A tryptophan sits among histidines, tyrosines and aliphatic side chains on a largely helical surface of the target, a DinB superfamily protein from Cytophagales. The design set against this surface is a 65-residue minibinder with three helices.

Target sequence, possibly one domain of the protein: MQNELPNLALLLQRSFKKNAWHGPSVRESLENLTPELAQKRIPGTHSIIELVAHMTSWRMFVVKRLQGDADFKVSDEANFPAATDWVATLNALEESHTQLMEALKSFPEHKLHETVPNASAPYSFYILLHGIVHHDLYHTGQIMLIRRAEL

Starting binder: MALTREEFERGLRFVIQAMEELGEDPEILEFMKEMGDMEDPERATRELAAELREVAEEIFRRLAN

A model of the two together, with the target as the first chain:
């Protein structure tokens, strides 16, 4: 990785540009979806609603770790929850963003490079935050591929 | 209700770039291992980036005129 700090700043900006509006953000990928379109999938893959619920689960993992909850887990069932209510799923994603921003404001900066407790590997909170940005972008790409059929 | 073609093209290029950067960062790959239960996150990311690139090239060919 070439310039770690500028790369993090860029990724954070892209994650948070949900609305300056036409940024290629999670929110941009979900604009104007109907409940019917949210059920669309590429055969053999997850639907848009399932991907959004999955993203929310992992964003809540980050929130809980930032808040000091060392024991919170994304269970196998919560990894890709059975999601059928598009409005509720969108609201949960939006709430996860609100909670993530609040958790960041309250997070003690001196812990940024400490290891996240009870993680599968010894990564820091710095990597956790960087990783959730990449995770969101990964699934944003999948959502955009599903939506290509609208073109 | 549909994304404009310009928005789609720009967004897809951005995501492809981010996926290529992800494949170069071993610490981020370790985080992604937990999220996706991946035995080999570098290979999984590389294969996804390749798949996204193939789809993007087909879409761009059809859209580019």
């Amino acid at each position: 990785m070439q310039n770690e700090l500028p790369n993090l700043a860029l990724l954070l900006q892209r994650s948070f540009k949900k609305n300056a509006w036409h940024g290629p953000s999670v929110r941009e990928s979900l604009e104007n979806l109907t409940p019917e379109l949210a059920q669309k999938r590429i055969p053999g893959t997850h639907s848009i609603i399932e991907l959004v619920a999955h993203m929310t689960s992992w964003r809540m993992f980050v929130v809980k770790r930032l808040q000091g909850d060392a024991d919170f887990k994304v269970s196998d069932e919560a990894n890709f929850p059975a999601a059928t209510d598009w409005v509720a799923t969108l609201n949960a994603l939006e709430e996860s963003h609100t909670q993530l921003m609040e958790a960041l404001k309250s997070f003690p900066e001196h812990k940024l490079h400490e290891t996240v407790p009870n993680a599968s590997a010894p990564y820091s909170f710095y990597i956790l935050l960087h990783g959730i940005v990449h995770h969101d972008l990964y699934h944003t790409g999948q959502i955009m591929l599903i939506r290509r059929a609208e073109l | 209700m549909a994304l404009t073609r310009e928005e789609f093209e720009r967004g897809l290029r951005f995501v492809i770039q981010a996926m290529e950067e992800l494949g170069e960062d071993p610490e981020i790959l370790e985080f992604m291992k937990e999220m996706g239960d991946m035995e080999d996150p570098e290979r999984a990311t590389r294969e996804l980036a390749a798949e996204l690139r193939e789809v993007a090239e087909e879409i761009f060919r059809r859209l580019a005129n």

All structures and binding effects here are computed rather than measured. Mutations are always in the binder, and each mutant is built on and compared with the template, the best design so far.

## Mutant 1

Q: The mutant with L3→V and E7→F binds about as well as the starting design. True or false?

A: False; it is predicted to bind better and becomes the template. L3 only grazed the target, whereas V3 rests against target R147. E7 had no stable partner, while F7 lies against target P24 and E28. Binder E34 also gains a hydrogen bond to the backbone of target S120. Added packing probably helps, though neither mutation is tested alone.

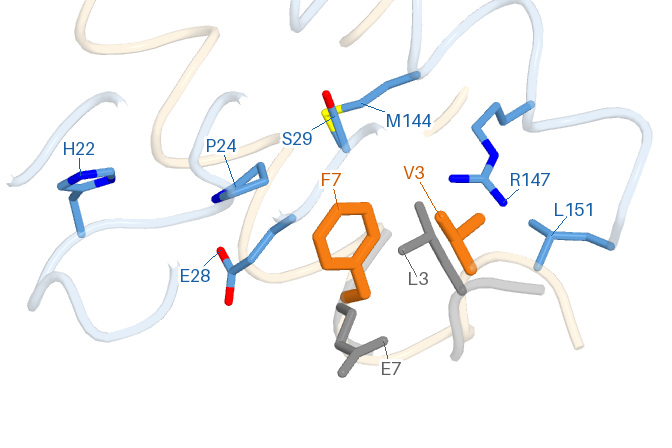
Binder E7→F and L3→V, with old side chains gray, new ones orange, and target residues including P24, E28 and R147 blue. Here and below, any dashes link polar atoms that lie close in one sampled model; some don't hold up in repeat predictions, and the text doesn't count them.

## Mutant 2

Q: Would F31→A, M35→A and V55→I improve, impair or maintain binding?

A: They are expected to impair it severely, so the template stays. F31 touched target W58, F61, Y123, L128, G131 and I132; M35 touched target W58 and H135; V55 met target R148. The mutant cannot be placed reliably, plausibly because two alanines leave a largely hydrophobic patch unfilled.

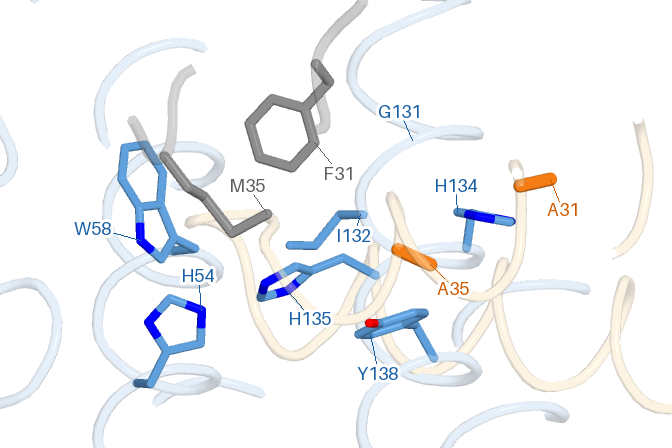
F31→A and M35→A, with target W58, I132 and H135.

## Mutant 3

Q: Is binding impaired by I28→F, E34→K and M35→R?

A: Yes, predicted binding falls sharply, and the mutant is dropped. I28 lay against target I127 and H130, E34 hydrogen-bonded to target S120 and Y123, and M35 met target W58 and H135. No dependable binding mode emerges. Lysine cannot accept hydrogen bonds as glutamate does, and arginine may be too polar to replace methionine.

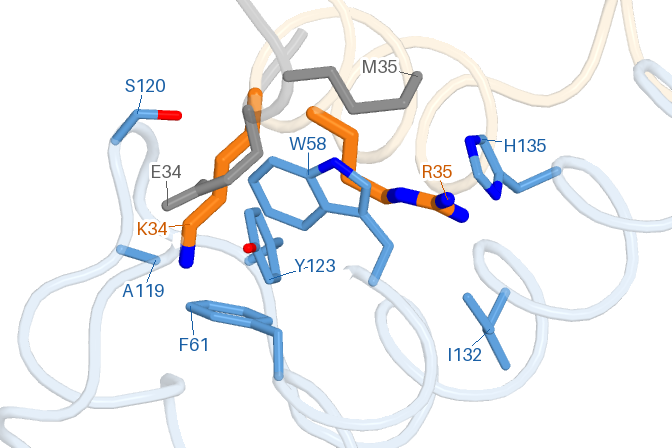
E34→K and M35→R, with target W58, S120, Y123 and H135.

## Mutant 4

Q: What is your call on F7→E, M32→L and M35→Q: keep, cut or indifferent?

A: Cut; modelled binding is much worse. F7 covered target P24 and E28, M32 met target H134, H135 and Y138, and M35 met target W58 and H135. The new contacts are uncertain. Leucine's branching or glutamine's polarity may fit poorly where flexible methionines sat.

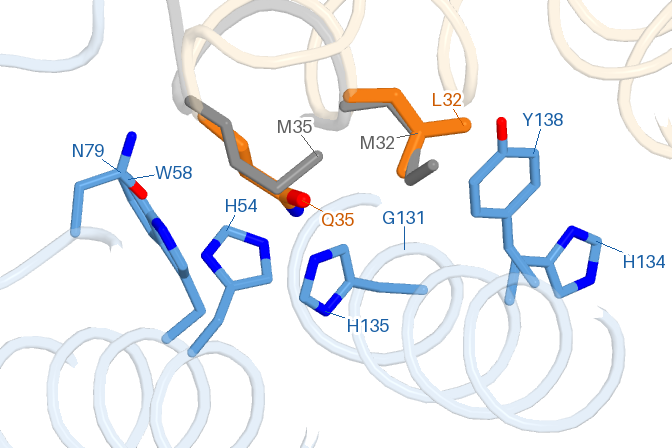
M35→Q and M32→L, with target W58, H135 and Y138.

## Mutant 5

Q: Do F7→E and G11→I disrupt association with the target?

A: No, they are predicted to promote it, and both enter the template. Position 7 gives up its contacts, and E34 loses its bond to the backbone of target S120. However, I11 reaches target P24, E28 and M144, where glycine made only glancing contact. Isoleucine appears to take over the patch that F7 covered.

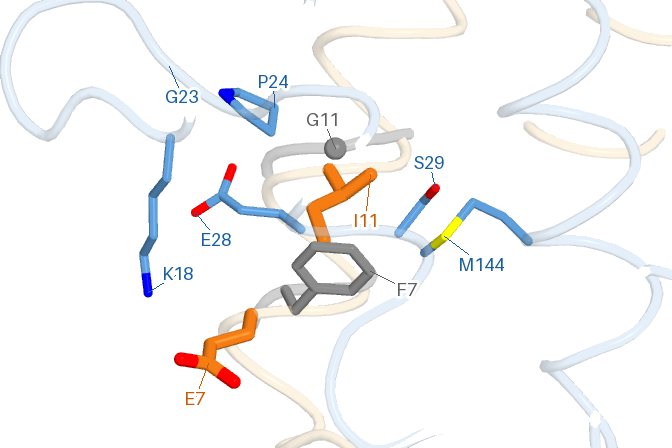
G11→I and F7→E, with target P24, E28 and M144.

## Mutant 6

Q: E27→D, M35→Y and G36→F leave binding about the same. True or false?

A: False; computed binding is far worse, and the template stands. E27 touched target I127, and G36 skimmed target H135. M35 nestled against target W58, F61 and H135, its backbone hydrogen-bonding to target H54 and W58. The mutant finds no convincing position, perhaps because two new rings crowd this area.

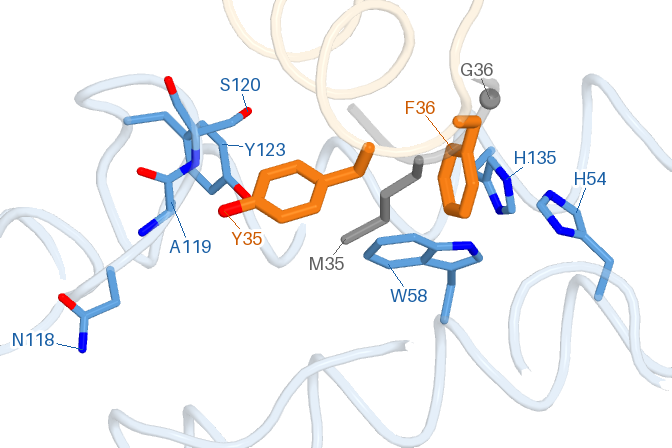
M35→Y and G36→F, with target H54, W58 and H135.

## Mutant 7

Q: Do you expect I28→M and F31→K to improve, impair or maintain binding?

A: The prediction is a large impairment, so neither is kept. I28 met target I127, H130 and H134, while F31 sat among target Y123, L128, G131 and I132. The mutant's placement is unresolved, but burying lysine's charge in that mostly nonpolar patch would probably be costly.

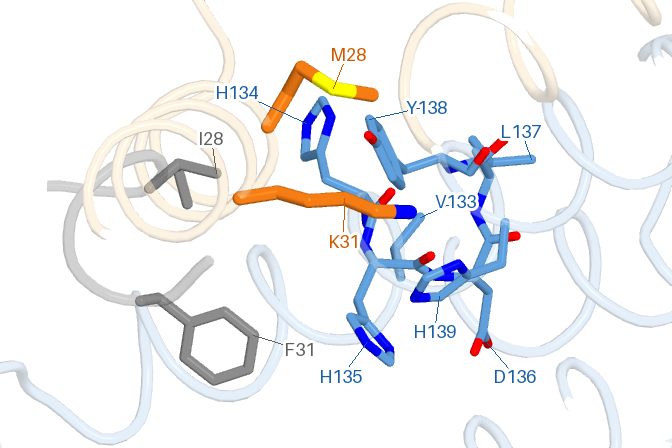
F31→K and I28→M, with target H134, H135 and Y138.

## Mutant 8

Q: Is binding weakened by L22→I and M32→V?

A: Yes, it is predicted to be far weaker, and the template is retained. I22 touches target H134 as leucine did, but V32 loses methionine's hold on target H135 and Y138. Elsewhere, binder A2 gains target N32 and binder F8 loses target R147. Valine may be too short, and both new residues are β-branched, which helices tend to disfavor.

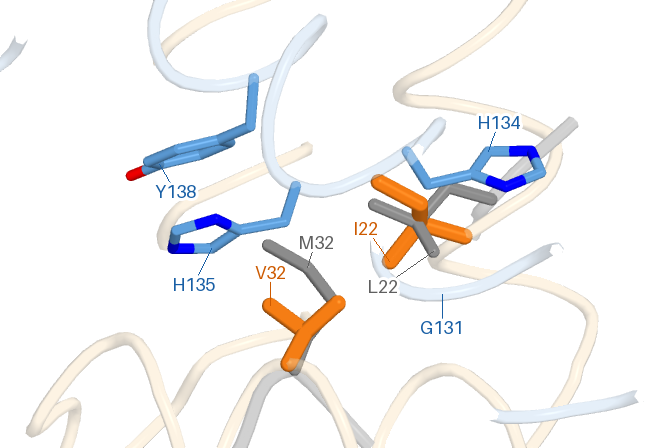
M32→V and L22→I, with target H134, H135 and Y138.

## Mutant 9

Q: Keep, cut or indifferent: I28→R, E34→H and V55→E?

A: Cut; predicted binding worsens greatly. The binder sits differently, with position 28 leaving target I127, H130 and H134 to brush target Y138. H34 loses glutamate's hydrogen bonds to target S120 and Y123, and position 55 trades target R148 for Y138. So broad a rearrangement cannot be pinned on one mutation.

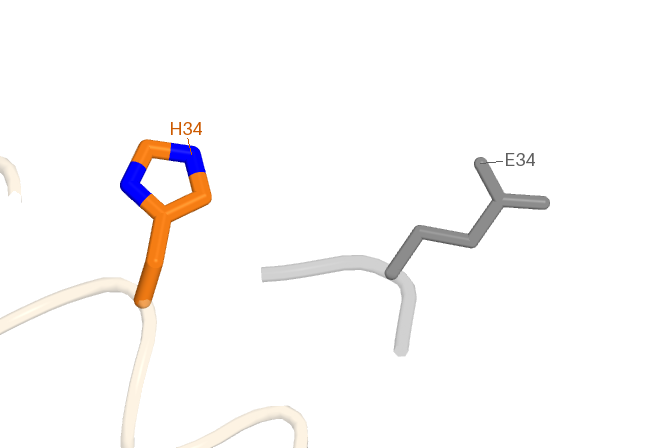
Close-up of E34→H in the binder.

## Mutant 10

Q: Is association disrupted by G23→A, R62→E and L63→R?

A: No, modelled association improves, and all three carry forward. R62 hardly reached target L151, whereas E62 forms a salt bridge with target R148, as binder E58 now does too. Positions 23 and 63 have no lasting contacts before or after, and binder L12 loses target M144. Charge complementarity is a plausible explanation, though it is not isolated.

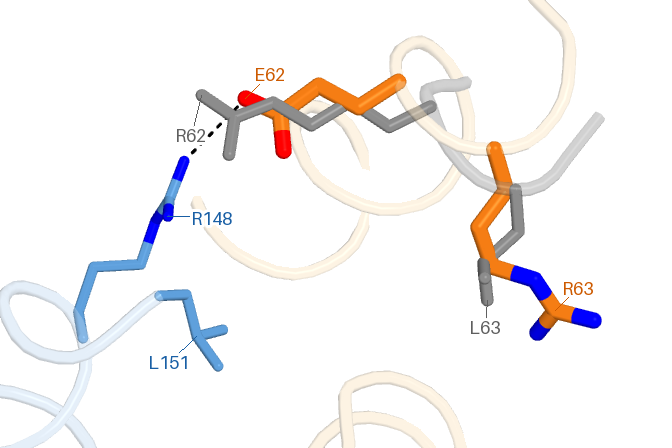
R62→E and L63→R, with target R148 and L151.

## Mutant 11

Q: The mutant with F14→L and F31→D binds about as well as the template. True or false?

A: False; it is predicted to bind much worse and is discarded. L14 keeps target G23 but loses target P24 and L137. D31 leaves target Y123, L128, G131 and I132 and only grazes target I127. The binder shifts, and its E27 and L48 each lose a contact. Removing both rings probably strips away hydrophobic support.

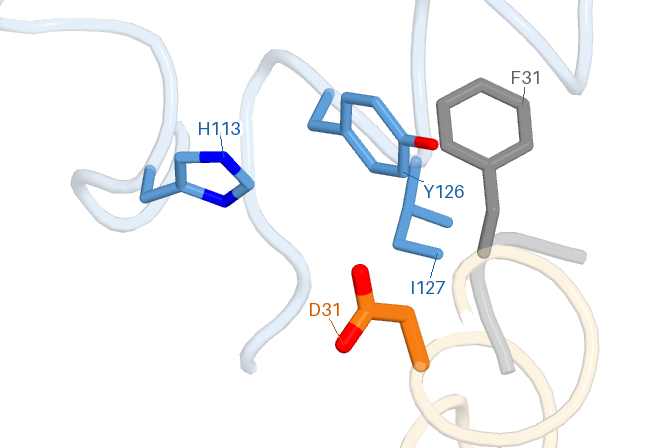
F31→D, with target H113, Y126 and I127.

## Mutant 12

Q: Will F8→M, R53→K and I59→L improve, impair or maintain binding?

A: They are expected to improve it, and this becomes the template. M8 keeps phenylalanine's partners, target M144, R147, R148 and L151. Position 59 still meets target L151, and position 53 still has no stable partner. Binder V3 gains packing with target R147 and E150 and a backbone hydrogen bond to the latter, while binder L48 loses target G141. The mutated residues' own contacts do not explain the gain.

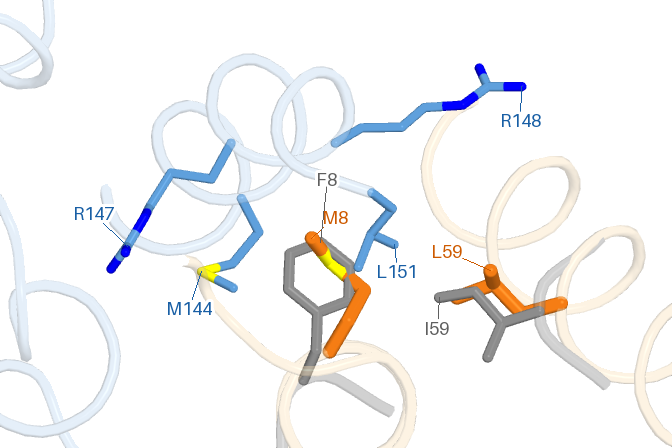
F8→M and I59→L, with target M144, R147, R148 and L151.

## Mutant 13

Q: Does binding suffer with E27→A, L48→A and L52→K?

A: Yes, computed binding drops steeply, so the template stays. E27 touched target I127, L48 covered target Y138, Q142 and L145, and L52 met target G141 and L145. No trustworthy complex results. Shrinking one leucine and replacing the other with a charge likely spoils the third helix's nonpolar face.

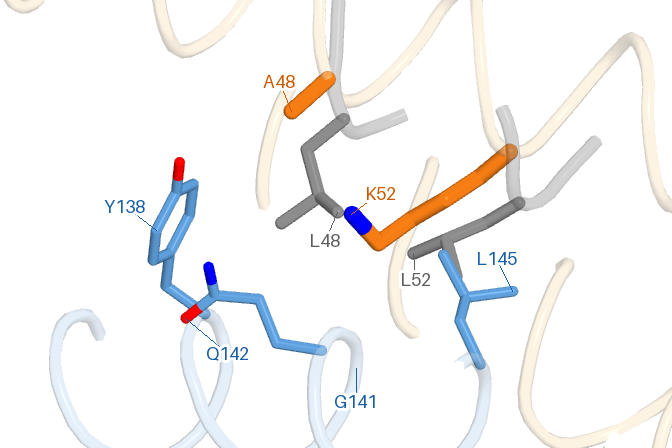
L48→A and L52→K, with target Y138, G141, Q142 and L145.

## Mutant 14

Q: How would you call I11→V and L52→F: keep, cut or indifferent?

A: Cut; binding is predicted to be far worse. I11 rested on target P24, E28 and M144, and L52 on target G141 and L145. The new arrangement is uncertain. Although both residues stay hydrophobic, valine may fall short or phenylalanine may be too bulky.

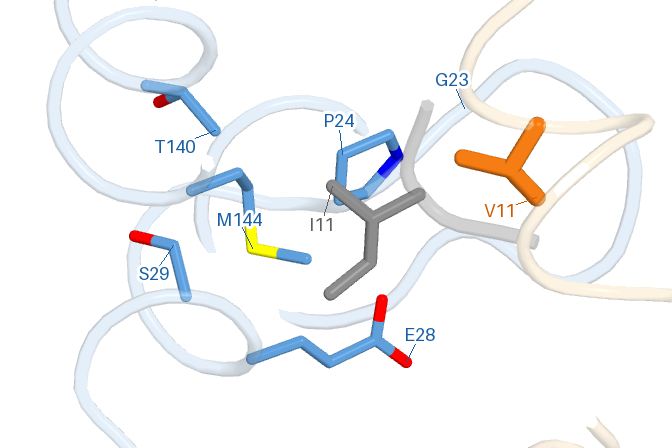
I11→V, with target P24, E28 and M144.

## Mutant 15

Q: Do E27→L and M38→R disrupt association?

A: Yes, predicted association is weaker, and neither is adopted. L27 touches target I127 just as glutamate did. In the binder's loop, R38 retains little of methionine's contact with target Y138, which may account for the decline.

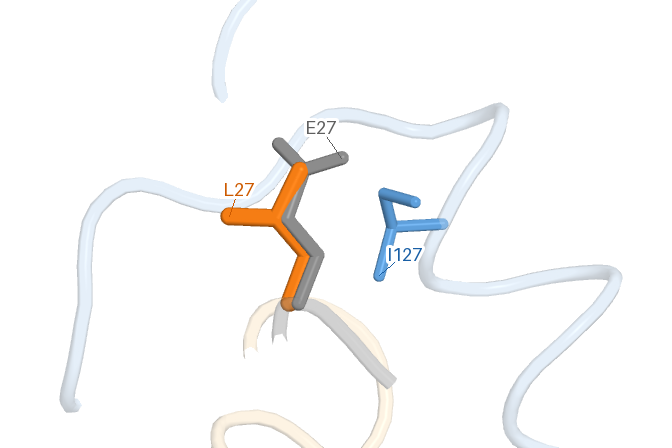
E27→L, with target I127.

## Mutant 16

Q: M8→I and F31→H make little difference to binding. True or false?

A: False; modelled binding is much worse, and the template holds. I8 keeps target L151 but loses target M144, R147 and R148. H31 keeps target Y123 and G131 but loses target L128 and I132. Binder R10 and V15 also lose contacts. A smaller, more polar ring and a shorter, branched chain may each fill their sites less well.

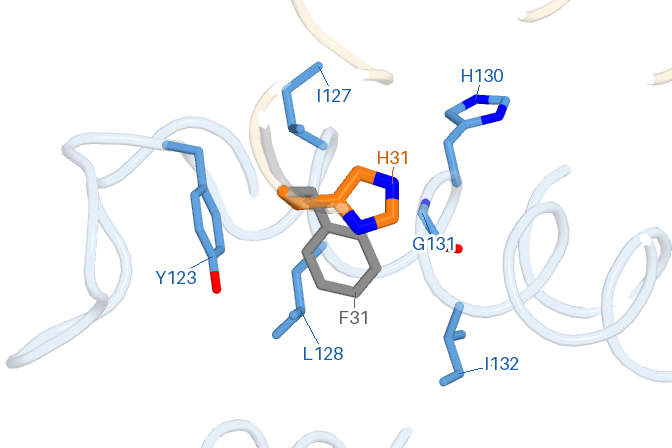
F31→H, with target Y123, L128, G131 and I132.

## What the predictions favor

The best design is mutant 12, with a confidently modelled interface and far better predicted binding than the start. It carries L3→V, F8→M, G11→I, G23→A, R53→K, I59→L, R62→E and L63→R, with position 7 back to glutamate.

Final binder: MAVTREEMERILRFVIQAMEELAEDPEILEFMKEMGDMEDPERATRELAAELKEVAEELFRERAN

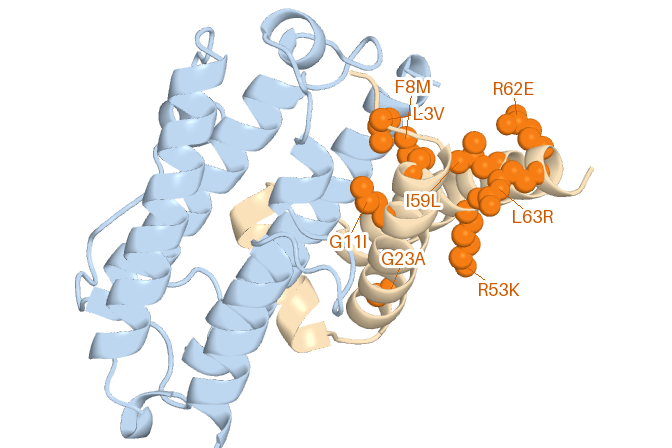
The final complex, with the target pale blue, the binder pale orange and side chains that differ from the start as orange spheres.

On the binder's second helix, the predictions favor phenylalanine at 31 against target Y123, L128 and I132, flexible methionines at 32 and 35 around target H135, Y138 and W58, and glutamate at 34 to hydrogen-bond with target S120 and Y123. Binder I28 and the loop residue M38 extend this packing.

Around that center they favor closely fitted nonpolar side chains: V3 and M8 near target R147, I11 and F14 over target P24, and L48 and L52 along target L145. Acidic residues near target R148 also appear helpful, with binder E58 supplying the salt bridge in the final complex.

The predictions argue against shrinking or adding charge to these packing residues, and even swaps between hydrophobic residues can fare poorly. Every mutant that alters binder position 28, 31, 32, 34, 35 or 52 is predicted to bind far worse, although each carries several mutations, so the importance of any single position remains an inference.